Tuning a nanobody against a clostridial anti-sigma factor

The surface this nanobody covers is mostly helical, with exposed aromatic and aliphatic side chains and a stretch of loop alongside. It belongs to an anti-sigma regulatory factor, a Ser/Thr protein kinase from Clostridia. All structures and binding effects here are computed, and none has been measured in a laboratory.

Target sequence: MEDYSLQTILTSKIEAGDFSSGGEASSNLKEILRKLGVSSDIIRKIAIITYELEMNIIIHSVGGKLKARVSPQVVKVIATDKGPGIEDVDKAFQPGFSTASDSIREMGFGAGMGLCNIKQCSDQLDVETELNVGTTIVASICL

Starting nanobody: QVQLVESGGGLVQPGRSLRLSCAASGYTVGRLNNAWYRQAPGKQRELVASINFLGLTAYADSVKGRFTISRDNGKNTVYLQMNSLKPEDTAVYYCNVIFGNYWGQGTQVTVSS

This is the structural model for those sequences.
């Protein structure tokens, strides 16, 4: 799929440490997708992806940007930050880094579960990361 | 600035109920993941219940069926309804925003005859 067929429907600058605005990007994207007629199951997955990506920028970076792009076939949520990078990508997306119960970890409520939630909700997940430079995550959901 | 204030703890007999409240400021309760933790004397702090930004809840096995987490977005407050209390529920209860180290001062719950 060529990127030129995608239309950008959300661009949000996310400031590190800005918890007062936390959750706004996820909420806004959910509303946009609802107006576009996207099914509720797909919207729920995208809202989870967007929330976790937004929180990663707020908590673990020096700031970044979140973008959503759409075509008739796919929604892409793109998060870019200038944080510390991810040392071990495969391990970072594994569940089980939390002391929470299995049911709590399954729902993404423990420490280190956010990236696992992104993977579980995505049909395709692309990660580019470089230590002390930053990370770009592209989560794709088929319509 | 994120602030969390717990209230509603106390001394109760086994089998009774308490409702804890967590008044939050500096963020919107309905947009983030919120949780209750507890810490008994000499033990590590443990996760008790959580509610995510979509309204989905999860519970520790030891409290499942007895405790209910909820929120009131209008009052920016998170609640923990604790029914059928047992002596092993005795602990200081803390509310928390899951992704950060934002904790309240805690509220003591003591379940004793």
């Amino acid at each position: 799929m060529e990127d030129y067929s995608l239309q950008t429907i959300l661009t949000s600058k996310i400031e590190a440490g800005d918890f007062s605005s936390g959750g706004e990007a996820s909420s806004n994207l959910k509303e946009i997708l609802r107006k576009l007629g996207v099914s509720s199951d797909i919207i729920r997955k995208i809202a989870i992806i967007t929330y976790e990506l937004e929180m990663n920028i707020i908590i673990h970076s020096v700031g970044g940007k979140l973008k959503a792009r759409v075509s008739p076939q796919v929604v892409k949520v793109i998060a870019t930050d200038k944080g510390p990078g991810i040392e071990d990508v495969d391990k970072a997306f594994q569940p089980g880094f939390s002391t929470a119960s299995d049911s709590i970890r399954e729902m993404g409520f423990g420490a280190g579960m956010g990236l696992c939630n992104i993977k579980q909700c995505s049909d395709q997940l692309d990660v580019e990361t470089e230590l002390n430079v930053g990370t770009t995550i592209v989560a794709s959901i088929c319509l | 600035q994120v602030q969390l204030v717990e209230s509603g703890g106390g001394l109760v007999q086994p089998g009774r109920s308490l409702r804890l409240s967590c008044a939050a400021s500096g963020y919107t309760v309905g947009r983030l993941n919120n949780a209750w933790y507890r810490q008994a004397p000499g033990k590590q702090r443990e996760l008790v219940a959580s509610i995510n930004f979509l309204g989905l809840t999860a519970y520790a096995d030891s409290v499942k069926g007895r405790f209910t987490i909820s929120r009131d977005n209008g009052k920016n407050t998170v609640y923990l309804q604790m029914n059928s209390l047992k002596p092993e529920d005795t602990a200081v209860y803390y509310c928390n925003v899951i992704f950060g180290n934002y904790w309240g001062q805690g509220t003591q719950v003591t379940v004793s005859s």

Residues are numbered sequentially along each chain, not by an antibody scheme. All mutations are in the nanobody, and each mutant is built from and compared with the best design so far.

1. What do L32I and L54I do? L32, in CDR1, rests against target G22, Y51 and M55, and L54, in CDR2, against target I48. Result: predicted affinity is about the same, so the starting design stays. I54 keeps its contact, but the pose shifts, and target Y51 loses its packing with residue 32 and a hydrogen bond with binder N33. Both isoleucines seem tolerated.

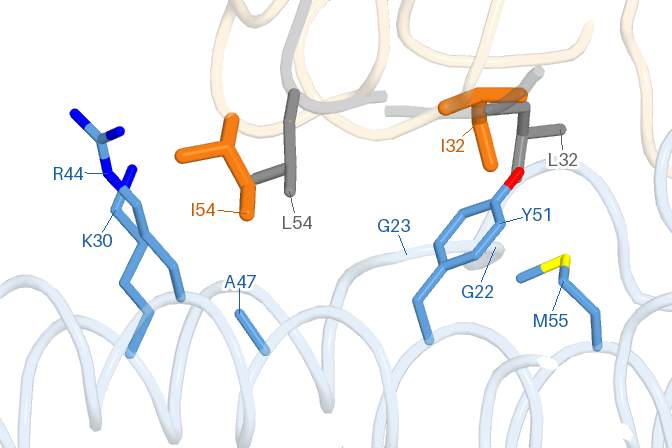
L32I and L54I near target G22, A47, Y51 and M55, with old side chains gray, new ones orange and target residues blue. Here and below, any dashes link polar atoms that lie close in one sampled model; the text counts only contacts that most of the models share.

2. How do L32F and F99I fare? L32 lies on target G22, Y51 and M55, while F99, in CDR3, meets target F19, M55 and I59. Result: predicted binding is weaker. No reliable pose emerges, so crowding by the new ring at position 32 is only a guess.

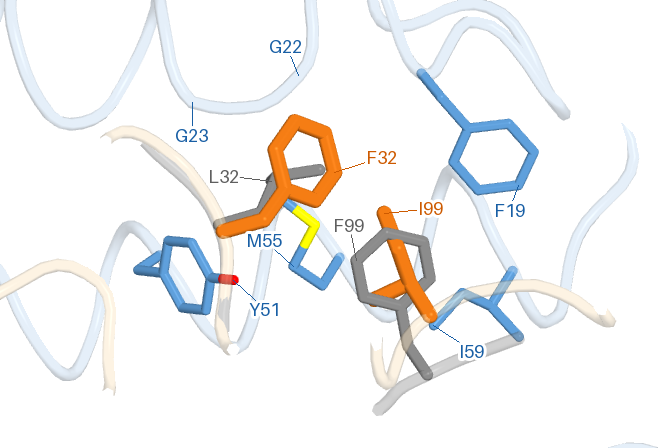
L32F and F99I with target F19, G22, Y51, M55 and I59.

3. What if L32I comes with L56G and A58G? L32 sits by target Y51; in CDR2, A58 leans on target F109 and L56 grazes it. Result: computed binding is essentially unchanged, and the starting design remains. I32 again keeps target G22 and M55 but lets go of Y51, and the glycines only brush the target. The two trimmed side chains probably contribute little.

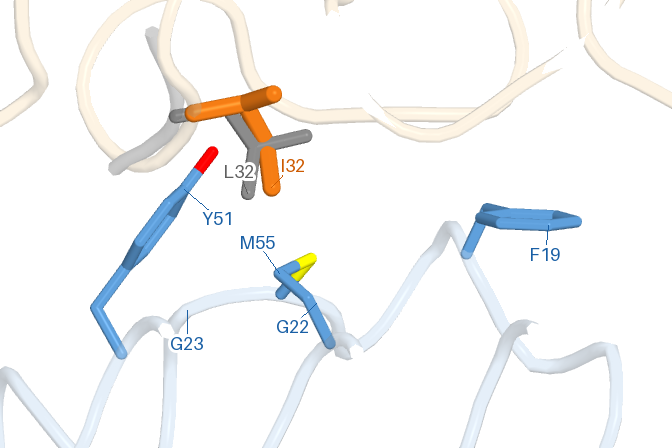
L32I beside target F19, G22, Y51 and M55.

4. What happens with R31K and F99G? R31, in CDR1, touches target G23, and F99 covers target F19, M55 and I59. Result: predicted affinity is higher, and both mutations carry forward. K31 adds a salt bridge to target E24. G99 makes only faint contacts, while binder V97 replaces V2 against target F19. The charge pair may help, or shedding the ring may let CDR3 settle; this mutant cannot separate the two.

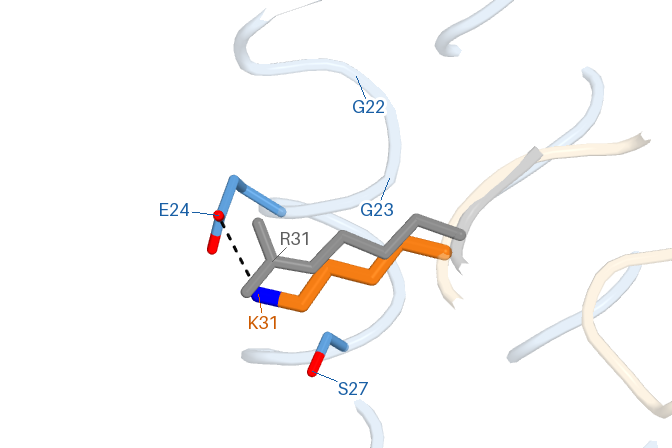
R31K beside target G23, E24 and S27.

5. What about L32Y with G99M? L32 now touches target F19, G22, Y51 and M55, and G99 skims target F19, I59 and I104. Result: the modelled interaction gets weaker. Y32 keeps those contacts and hydrogen bonds to the backbone of target F19 and G22, but M99 finds little to hold and binder V97 leaves target F19. The added bulk may disturb how the loops sit.

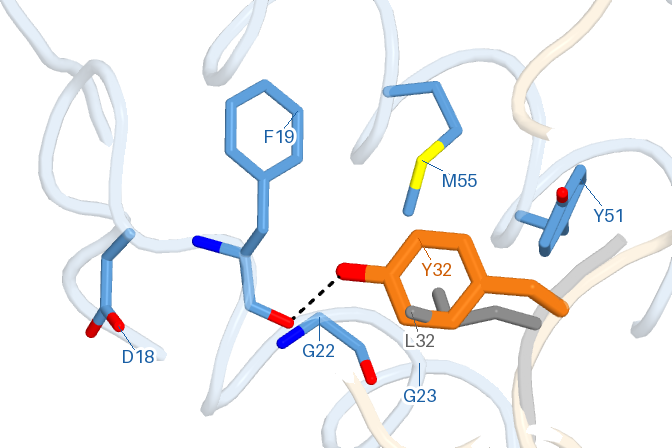
L32Y among target F19, G22, Y51 and M55.

6. Where do K31R and G99Y lead? K31 pairs with target E24, while G99 hardly reaches the target. Result: this is a poorer predicted binder. R31 preserves the salt bridge, and Y99 meets target I59 and hydrogen bonds to the backbone of target G110. Binder V97 again loses target F19, suggesting that a side chain at 99 costs more than it brings.

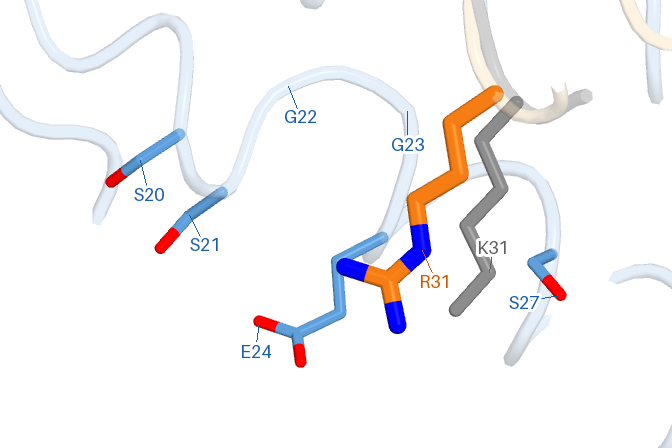
K31R near target G23, E24 and S27.

7. What comes of F53L, G99P and G100A? F53, in CDR2, spans target A47, I48 and Y51, and both CDR3 glycines graze target F19. Result: computed binding goes down. P99 and A100 gain hydrophobic contacts, but L53 reaches only target Y51, and binder L54 loses target I48. Leucine may be too small to replace the ring, though a stiffer CDR3 could also matter.

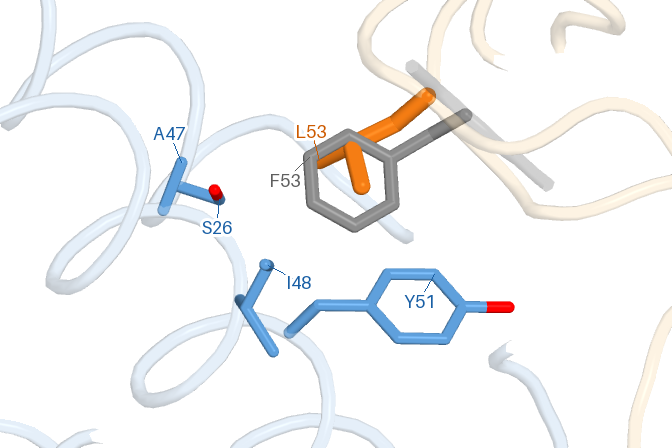
F53L with target S26, A47, I48 and Y51.

8. How does the trio K31L, N33Y and G100S do? K31 holds the salt bridge, N33 in CDR1 hydrogen bonds to target Y51, and G100 brushes target F19. Result: predicted affinity is lower. Y33 reaches target F109 and hydrogen bonds to target E52, and S100 settles on target F19. However, the salt bridge and the side-chain hydrogen bond to target Y51 vanish, which may outweigh those gains.

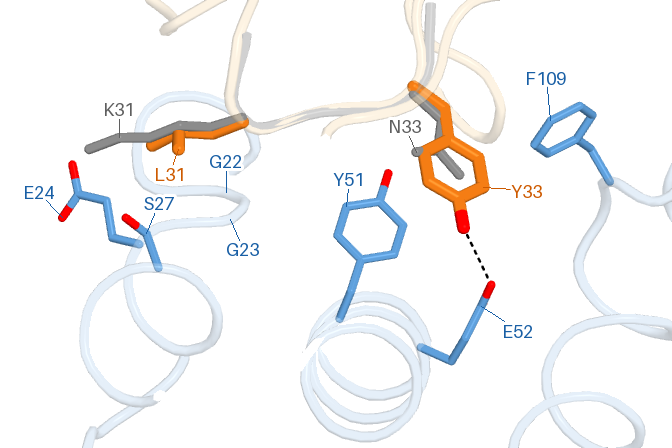
K31L and N33Y with target E24, Y51, E52 and F109.

9. What do Y27D and L32M change? Y27, in CDR1, lightly touches target F19 and S20, and L32 nestles among target F19, G22, Y51 and M55. Result: predicted binding is far weaker. There is no dependable pose to explain why, although a carboxylate would plausibly be a poor neighbor for the ring of target F19.

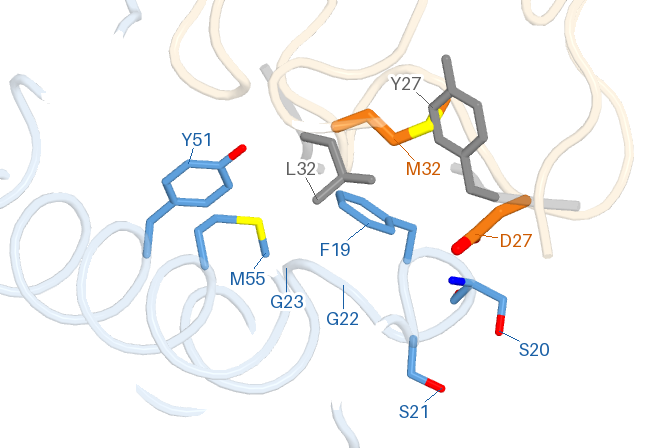
Y27D and L32M, laid onto the earlier design's pose, near target F19, S20, Y51 and M55.

10. And F53V with I98M? F53 covers target A47, I48 and Y51, while I98, in CDR3, just reaches target I59. Result: computed binding goes down sharply. The mutant cannot be placed with confidence. Valine may cover too little of the target helix, but I98M could share the blame.

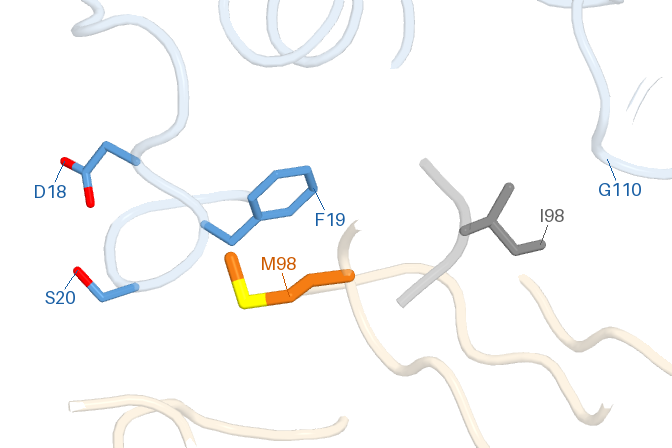
I98M, laid onto the earlier design's pose, with target F19, S20 and G110.

11. What follows from K31N and N52E? K31 touches target G23 and pairs with E24, and binder N52, in CDR2, has no consistent partner. Result: the modelled interaction gets stronger, making this the best design so far. N31 keeps only target G23, and binder E52 also lacks a steady contact. The pose shifts, bringing binder Y27 onto target S20 and taking binder F53 off target I48. These contacts do not explain the gain, but the salt bridge appears dispensable.

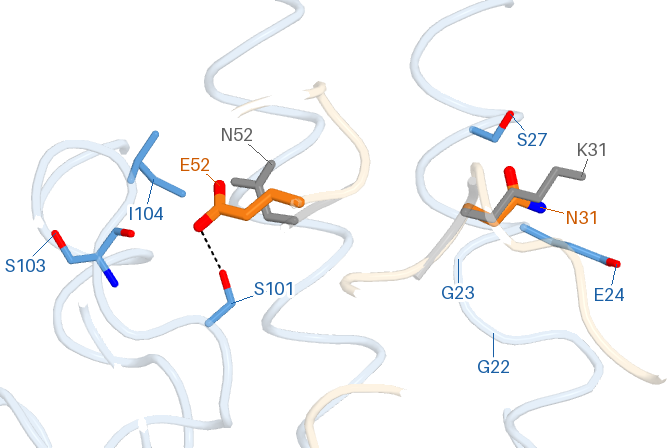
K31N and N52E with target G23, E24, S103 and I104.

12. How do N31R, L32I and Y102M play out? N31 touches target G23, L32 meets target G22, Y51 and M55, and Y102, in CDR3, rests on target F19. Result: this is a better predicted binder, and all three mutations are kept. The new residues retain those partners except M55. In a shifted pose, binder G26 forms a backbone-to-backbone hydrogen bond with target S20, and binder V2 and Y27 close around target F19. That reseating may be the benefit, though no single mutation can be credited.

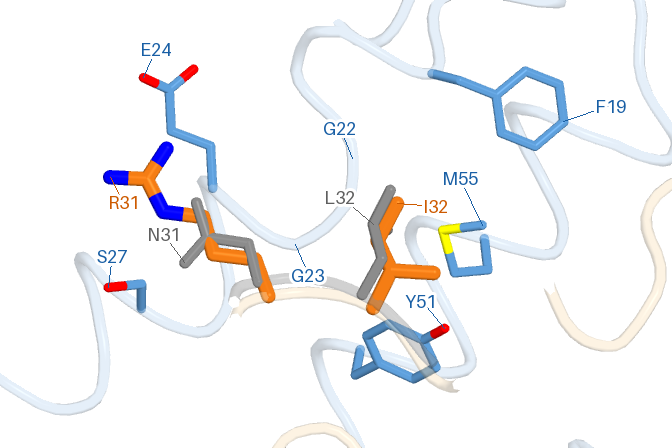
N31R and L32I beside target G22, G23, Y51 and M55.

13. What is the effect of R31K, F53Y and L56F? R31 sits on target G23, F53 lies across target A47, I48 and Y51, and L56 has no lasting contact. Result: predicted affinity is much lower. K31 regains the salt bridge to target E24, but Y53 trades target A47 and I48 for a hydrogen bond to target S26. F56 stays unengaged, and binder I98 loses target F109. The polar gains probably fail to repay the lost hydrophobic packing.

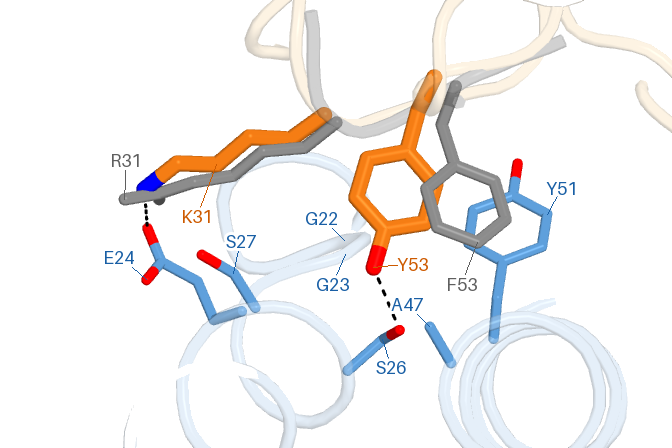
R31K and F53Y with target E24, S26, A47 and Y51.

14. What if F53Y is paired with L56V? Again F53 starts on target A47, I48 and Y51, and L56 has no regular partner. Result: predicted binding is weaker. The pose shifts, Y53 makes the same trade for target S26, and binder I98 again leaves target F109. Since V56 makes no steady contact, the repeated pattern points to the tyrosine hydroxyl.

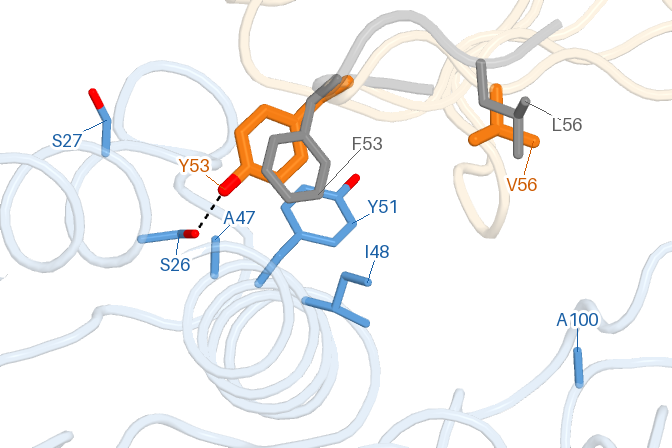
F53Y and L56V with target S26, A47, I48 and Y51.

15. What do G26Q and L54V bring? G26, in CDR1, hydrogen bonds to the backbone of target S20, and L54 lies against target R44 and I48. Result: the modelled interaction gets far weaker. V54 keeps both partners, but Q26 loses the hydrogen bond. As the pose shifts, binder Y27 and M102 leave target F19 and binder I98 leaves target F109, with some new contacts forming elsewhere. Glycine may allow a close backbone approach that glutamine cannot.

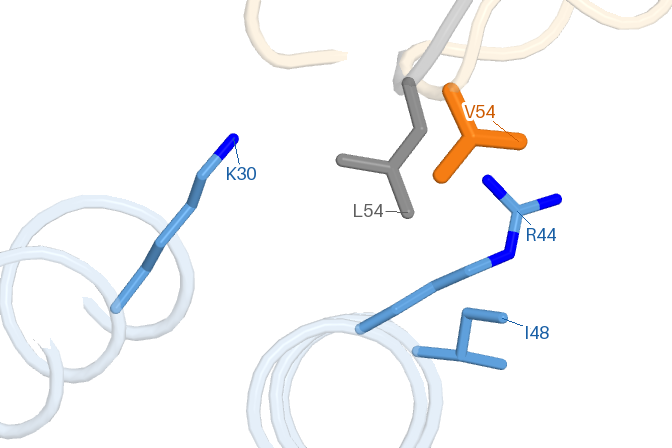
L54V beside target K30, R44 and I48.

The best design overall is mutant 12, a far better predicted binder than the start, with a confidently modelled interface. It carries L32I, N52E, F99G and Y102M, while position 31 is back to its original arginine.

Final nanobody: QVQLVESGGGLVQPGRSLRLSCAASGYTVGRINNAWYRQAPGKQRELVASIEFLGLTAYADSVKGRFTISRDNGKNTVYLQMNSLKPEDTAVYYCNVIGGNMWGQGTQVTVSS

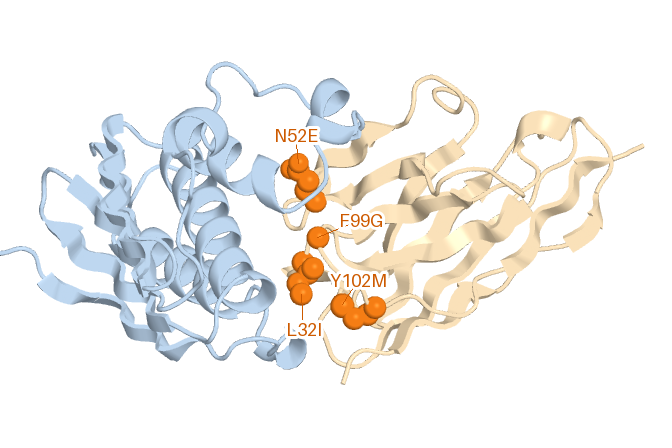
The whole final complex, with the target pale blue, the binder pale orange and side chains that differ from the start as orange spheres.

So what does this target want? The predictions favor hydrophobic cover for its three aromatic residues at this site. Target F19 takes binder V2, Y27 and M102, target Y51 takes binder I32, N33 and F53, and target F109 takes binder L47, S50 and I98. Phenylalanine is preferred at binder position 53, where it also reaches target A47 and I48, with an aliphatic neighbor at 54. Leucine or isoleucine suits position 32, glycine suits 26 and 99, and the backbones of binder G26 and N33 supply hydrogen bonds.

The predictions disfavor aromatic residues or methionine at binder position 32, a smaller or hydroxyl-bearing side chain at 53, aspartate at 27, tyrosine at 33, and replacing the glycines at 26 and 99. Each of those changes comes with other mutations, so these lessons are inferences. A salt bridge to target E24 looks optional, and a new hydrogen bond does not appear worth giving up hydrophobic packing.